# Mutating a minibinder against a Streptomyces endonuclease domain protein

The starting design is a 92-residue minibinder that lays two helices against its target, a PD(D/E)XK endonuclease domain-containing protein from Streptomyces.

Starting design: MPKNKTLPQFKFAVSMFLIQEISDYLLRVAREQLAAENPDKDAMREAHDLMKQLVEFYKYITKKYGSTDKKVEKSLNEASKEVDEIAKKILG

Target, possibly one domain of the full protein: MTSFQQRKAIGDAHERYVAEQLAGRGWEVDFWGQGQLSRALQCALRKTGSSIRWFPDLIAAKAKDLVLIDCKGGMTSRQTGRHAVERAAVVAHLQLVAWTQLPVYYVFDGLDARSPYDVLVAGQKGPHSIAGSGAPYVLISTQGARHFDDLFGTPDVAQLDIAS

Folding the sequences together gives this model.
Amino acid sequence: MTSFQQRKAIGDAHERYVAEQLAGRGWEVDFWGQGQLSRALQCALRKTGSSIRWFPDLIAAKAKDLVLIDCKGGMTSRQTGRHAVERAAVVAHLQLVAWTQLPVYYVFDGLDARSPYDVLVAGQKGPHSIAGSGAPYVLISTQGARHFDDLFGTPDVAQLDIAS
Amino acid sequence: MPKNKTLPQFKFAVSMFLIQEISDYLLRVAREQLAAENPDKDAMREAHDLMKQLVEFYKYITKKYGSTDKKVEKSLNEASKEVDEIAKKILG
């Protein structure tokens, strides 16, 4: 398995975990986005320069609320206590919030949640790359992250599994 | 405008926006080849093929959600026609 395939696997696993955590709180979750496009059209979309190419991984709905969630698995350093987001993504997600009038949240490892606005105002310019990436990043402390339960509710008590 | 949409209505709206953005990109690629001294025929063939795929994707989405967007449909059809015309000039 290549380094790229390993990073993709981490991201895919985190995305599924976040979706499961939302579903356990009563949210209807959809892996909507680029996945409906053929691979060739996905490549074309990435070349458009449009903010829509950054469309978040998950659409979640509960009652009358719709939320867009971008899952950031493997983008947290325990050594520095910071989360990382690509700077271009933050810009695009702010534009997406303006266009859709829906909240966007990044959900990192450990279910730490941050909005693109949180990252804009509290983030610090990171190095040019993380793990060999050439893309600029914004770093934001894991301290002060929003509690996932405050944003999305608590798990359904009837589904609690009593581990022994 | 997306506020107060149902989940399917929102998905349809996002799909229409995706289609419009890709259509604009493919038309731009075709126009760049038309203007070039030495057109990239591989890029032109790809843009032409992808535009046809995009038209089929629009049909799929309208069937899936039972809805149409006449502005996107018109724009897509016009872009598809222009890309076809450019492809004939460049590729024969």

The binder's first helix runs from the target's strands, around Ile59, to its helical surface around Thr48. The second rests against the target between Gln36 and Leu41. All structures and binding outcomes here are computed predictions, and experiments might disagree.

## I61Y

Does I61Y help, hurt or leave binding alone? It is predicted to be neutral. Binder Ile61, on the second helix, only grazes target Gln36, whereas tyrosine rests against it and forms a hydrogen bond. That bond may merely replace one with water. The starting design stays.

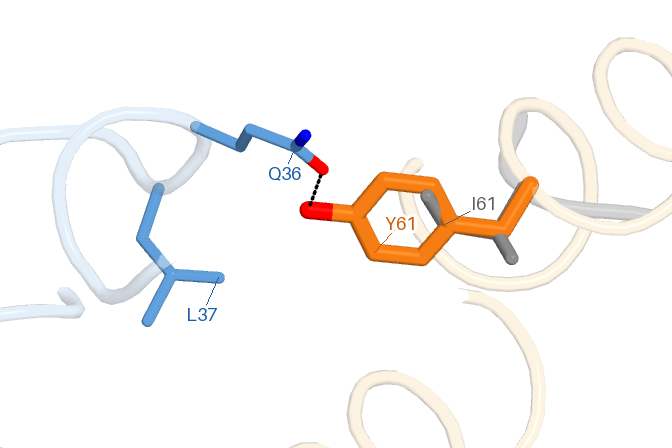
I61Y beside target Gln36 and Leu37, with the old side chain gray, the new one orange and target residues blue. In every panel, a dashed line is a polar contact in that particular model; the text follows the consensus of the predictions, so the two can differ.

## E21D/L50T

True or false: E21D/L50T would boost affinity? False; predicted affinity stays level, and the pair is set aside. On the first helix, the shorter Asp21 keeps the hydrogen bond to target Ser50 but loses target Ile52, while binder Leu18 shifts from target Ile52 to Leu37. On the second, Thr50 meets target Ala40 and Leu41, as leucine does.

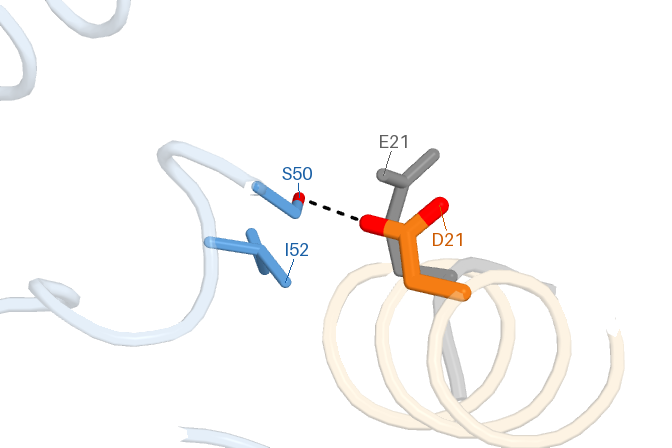
E21D with target Ser50 and Ile52.

## F57S

Would swapping the best design so far for F57S improve binding? No, it is modelled as a lateral change. Phe57, on the second helix, covers target Gln36 and Leu37, while serine only skims Leu37 and Leu41. Binder Gln53 gains contact with target Leu41, which may compensate. Phe57 stays.

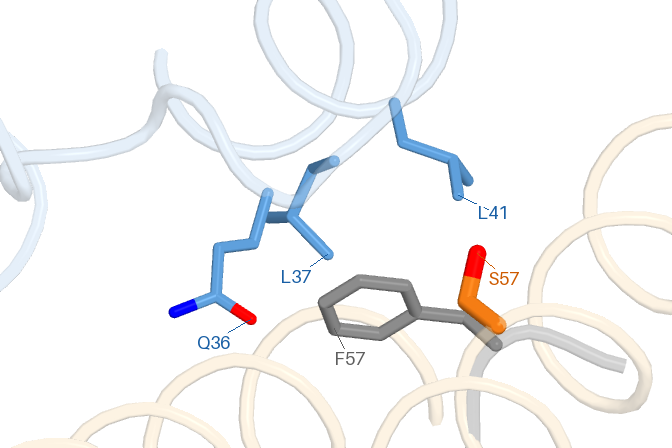
F57S with target Gln36, Leu37 and Leu41.

## L54I

Would the L54I design lose its grip? No, its predicted grip stays about the same. Leucine and isoleucine are equally sized hydrophobic residues, and either reaches target Leu41 from this second-helix position. Leu54 is retained.

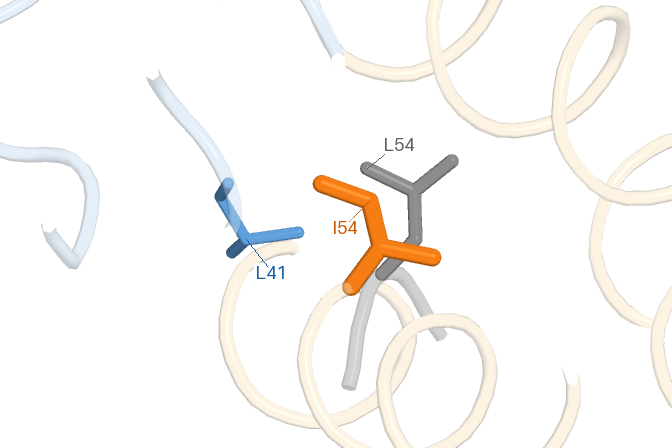
L54I with target Leu41.

## K3N

Is K3N bad news for binding? The prediction is neither good nor bad. Binder Lys3 sits in a loop and just brushes target Gln101; asparagine brushes Thr100 too. The position seems too peripheral for the lost charge to matter, and Lys3 stays.

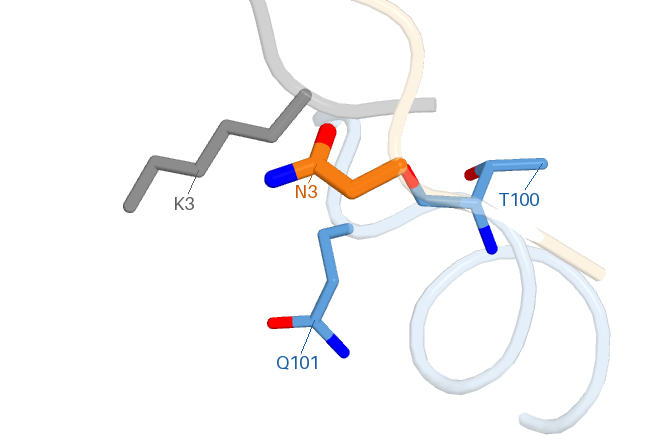
K3N with target Thr100 and Gln101.

## V14A

Is V14A a gain-of-affinity mutation? No, it reduces predicted affinity and is dropped. Val14, on the first helix, sits against target Trp32 and Phe55, but alanine reaches only Trp32. Valine's branch probably fills space beside these rings that a single methyl group leaves open.

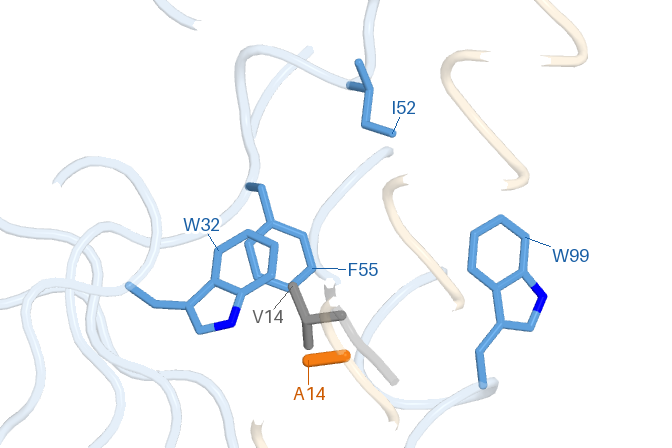
V14A with target Trp32, Ile52, Phe55 and Trp99.

## F10D/F57W

How does F10D/F57W rate: helpful, harmful or neutral? It is predicted to be very harmful and is discarded. Binder Phe10, on the first helix, nestles among target Phe55, Ile59, Leu66, Leu68, Thr100 and Leu102. The mutant cannot be placed reliably, so its contacts are unknown. Burying aspartate's charge in that oily pocket is a likely cause, though the bulkier Trp57 may contribute.

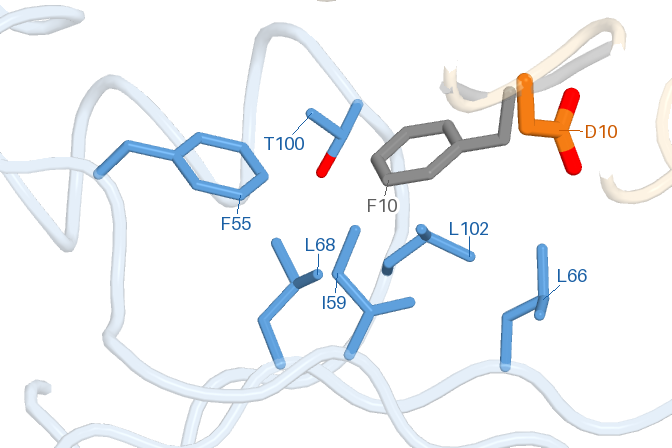
F10D laid onto the earlier design's pose, with target Phe55, Ile59, Leu66, Leu68, Thr100 and Leu102.

## L7I/E21D

True or false: L7I/E21D would raise affinity? False; computed affinity holds level. Binder Leu7, early in the first helix, contacts target Glu28, Ile59 and Leu66. Isoleucine trades Leu66 for Asp30, Ala60 and Ala61, and binder Asp21 hydrogen-bonds to target Thr48 as well as Ser50. Losses may offset these gains: binder Lys11 no longer packs against target Asp30, and binder positions 17 and 21 lose target Ile52. The starting design remains.

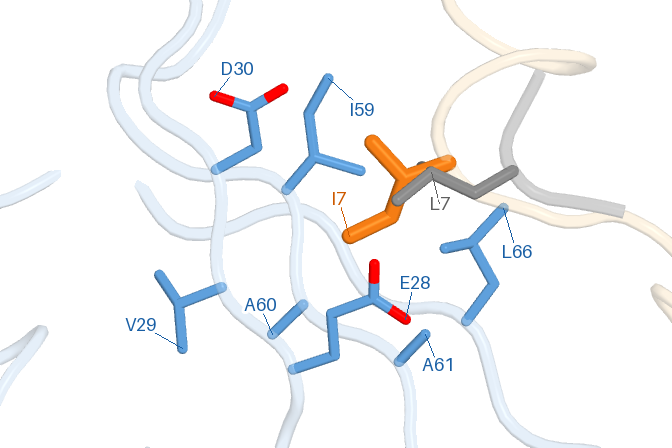
L7I with target Glu28, Val29, Asp30, Ile59, Ala60, Ala61 and Leu66.

## I22V

Would I22V improve on the best design so far? No, the prediction is a sideways step. Ile22, on the first helix, touches target Leu37 and Leu45. The smaller valine keeps only Leu45, which apparently suffices. Ile22 stays.

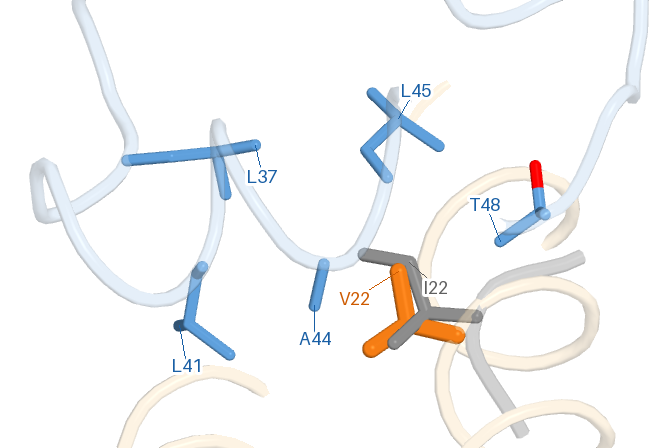
I22V with target Leu37, Leu41, Ala44, Leu45 and Thr48.

## F17Q

Would F17Q loosen the binder's grip? No, its predicted grip tightens greatly, making this the best design so far. Gln17, on the first helix, lies against target Ile52 and Trp99 just as phenylalanine does, and binder Ile22 gains target Leu41. These contacts hardly explain so large a gain. Perhaps a slimmer, flexible, polar side chain lets the helix settle better than a rigid ring does.

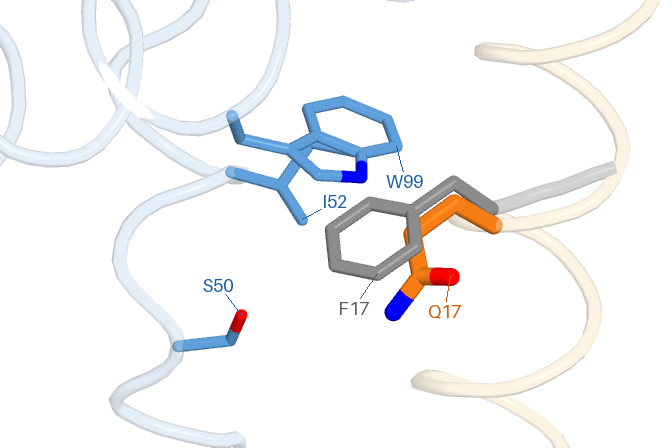
F17Q with target Ser50, Ile52 and Trp99.

## L7I/E21D with Gln17 in place

Is L7I/E21D bad news for the design carrying Gln17? No, it is good news for predicted binding, and both mutations are carried forward. Binder Ile7 keeps target Ile59 and exchanges Leu66 for Glu28, Asp30, Ala60 and Ala61, while binder Asp21 preserves the bond to target Ser50.

Elsewhere in the binder, Lys11 gains a hydrogen bond to the backbone of target Phe31, Gln53 gains target Leu41, and Ile22 loses target Leu37 and Leu41. Neither mutation can take sole credit, and the pair's benefit appears to depend on Gln17.

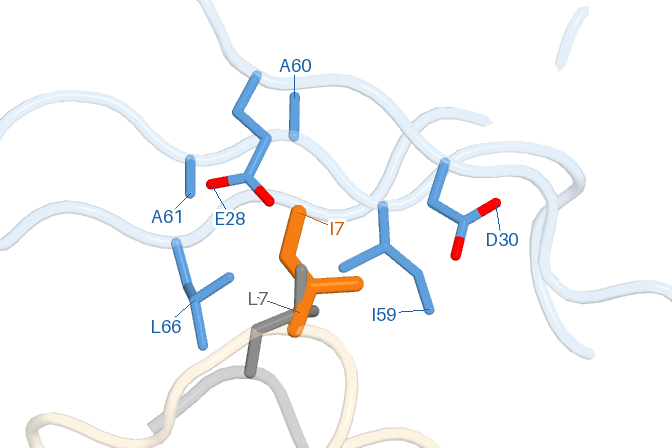
L7I with target Glu28, Asp30, Ile59, Ala60, Ala61 and Leu66.

## L54G

Does L54G gain affinity? No, predicted affinity falls sharply, so Leu54 stays. Leucine presses against target Leu41, which glycine scarcely reaches. New contacts from binder Ile22 to target Leu41 and binder Tyr60 to target Gln36 do not compensate. Since isoleucine is tolerated here, the likely problems are lost hydrophobic bulk and glycine's tendency to destabilize helices.

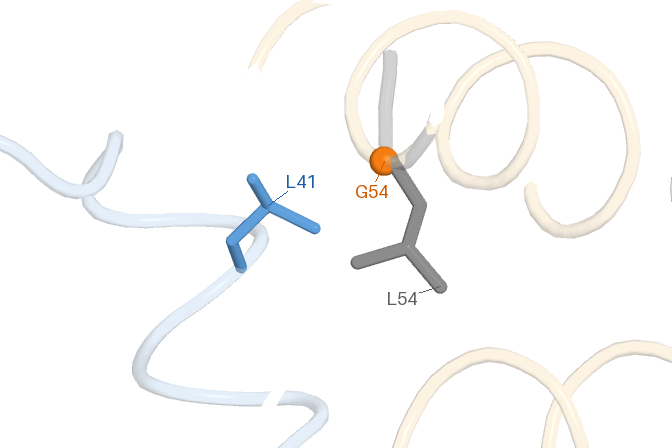
L54G with target Leu41.

## F10P/F57G

Does F10P/F57G help, hurt or make no difference? It hurts predicted binding severely and is rejected. No trustworthy bound arrangement emerges. The binder loses both the ring in the pocket around target Phe55 and the ring over target Gln36 and Leu37. Proline and glycine can also each disrupt a helix, so the blame cannot be divided.

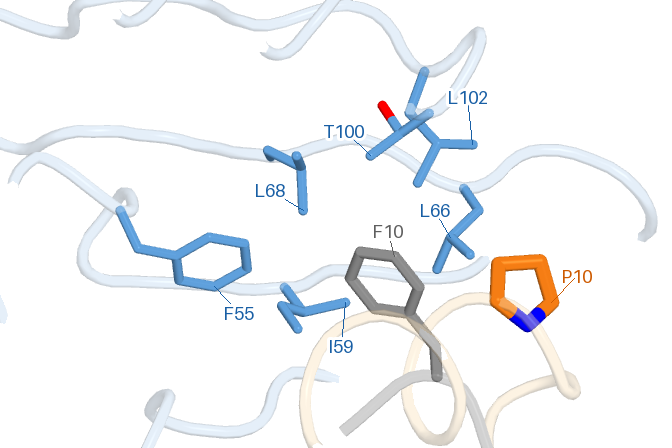
F10P with target Phe55, Ile59, Leu66, Leu68, Thr100 and Leu102.

## I22R

True or false: I22R would strengthen binding? False; computed affinity drops steeply, and Ile22 is kept. Isoleucine rests on target Leu45, whereas the arginine design has no dependable placement. Given that valine is tolerated, this hydrophobic spot probably accepts a small trim but not a long, charged side chain.

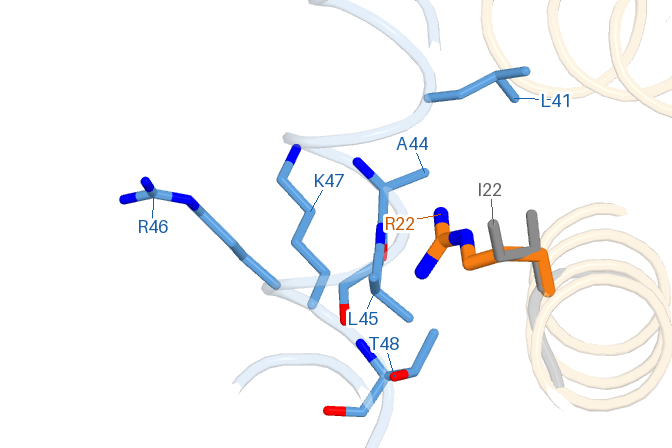
I22R laid onto the earlier design's pose, with target Leu41, Ala44, Leu45, Arg46, Lys47 and Thr48.

## Y25K

Would replacing the best design so far with Y25K improve binding? No, it is a predicted setback. Tyr25, late in the first helix, spans target Ala44, Lys47 and Thr48. Lysine loses Ala44, and binder Leu18 loses target Trp32. Giving up the broad ring and placing a positive charge beside target Lys47 may both be costly. Tyr25 stays.

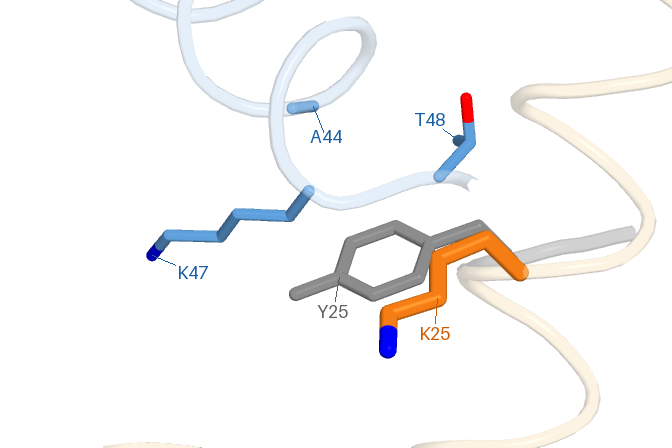
Y25K with target Ala44, Lys47 and Thr48.

## L50T

Would adding L50T cost the binder its grip? No, the modelled grip tightens, and the mutation is kept. Binder Thr50 retains leucine's contacts with target Ala40 and Leu41, while binder Ile22 and Phe57 both gain Leu41. The smaller side chain may let both helices close around that leucine. Context seems to matter, since E21D/L50T is neutral in the starting design.

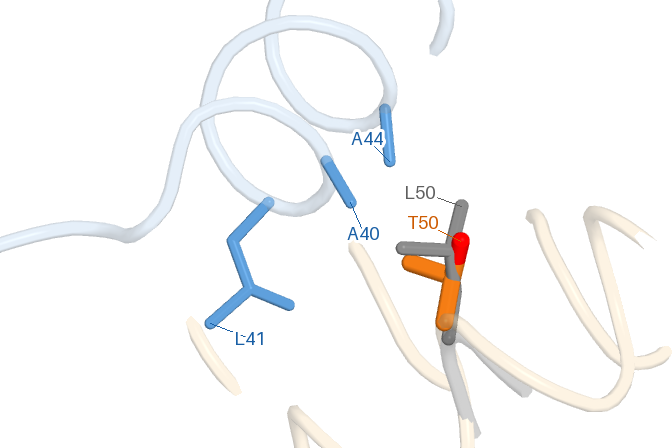
L50T with target Ala40, Leu41 and Ala44.

## L7I/F17Q/E21D/L50T and what the target favors

The best design overall carries L7I/F17Q/E21D/L50T. It is predicted to bind far better than the start, with a confidently modelled interface.

Final design: MPKNKTIPQFKFAVSMQLIQDISDYLLRVAREQLAAENPDKDAMREAHDTMKQLVEFYKYITKKYGSTDKKVEKSLNEASKEVDEIAKKILG

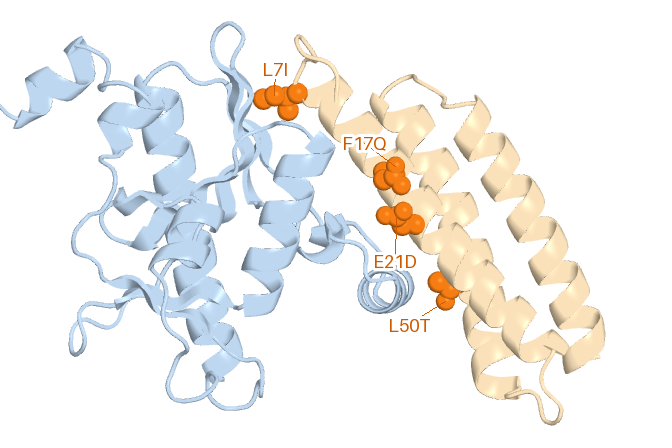
The whole final complex, with the target pale blue, the binder pale orange and side chains that differ from the start as orange spheres.

The predictions favor a hydrophobic stripe along the binder's first helix: Phe10 in the pocket around target Phe55, Val14 and Leu18 against target Trp32, a branched residue at 22 on target Leu45, and Tyr25 over target Ala44. Polar binder residues flank it, with Lys11 forming a salt bridge to target Asp30 and Asp21 bonding to target Ser50. Glutamine is strongly preferred to phenylalanine at 17, and with it in place, Ile7 and Asp21 help as a pair.

On the second helix, the predictions favor surrounding target Leu41, with leucine or isoleucine at binder position 54 and, alongside the other retained mutations, threonine at 50. The single changes at binder positions 3, 57 and 61 matter little. The predictions argue against shrinking 14 or 54, putting positive charge at 22 or 25, and pairing aspartate or proline at 10 with changes at 57.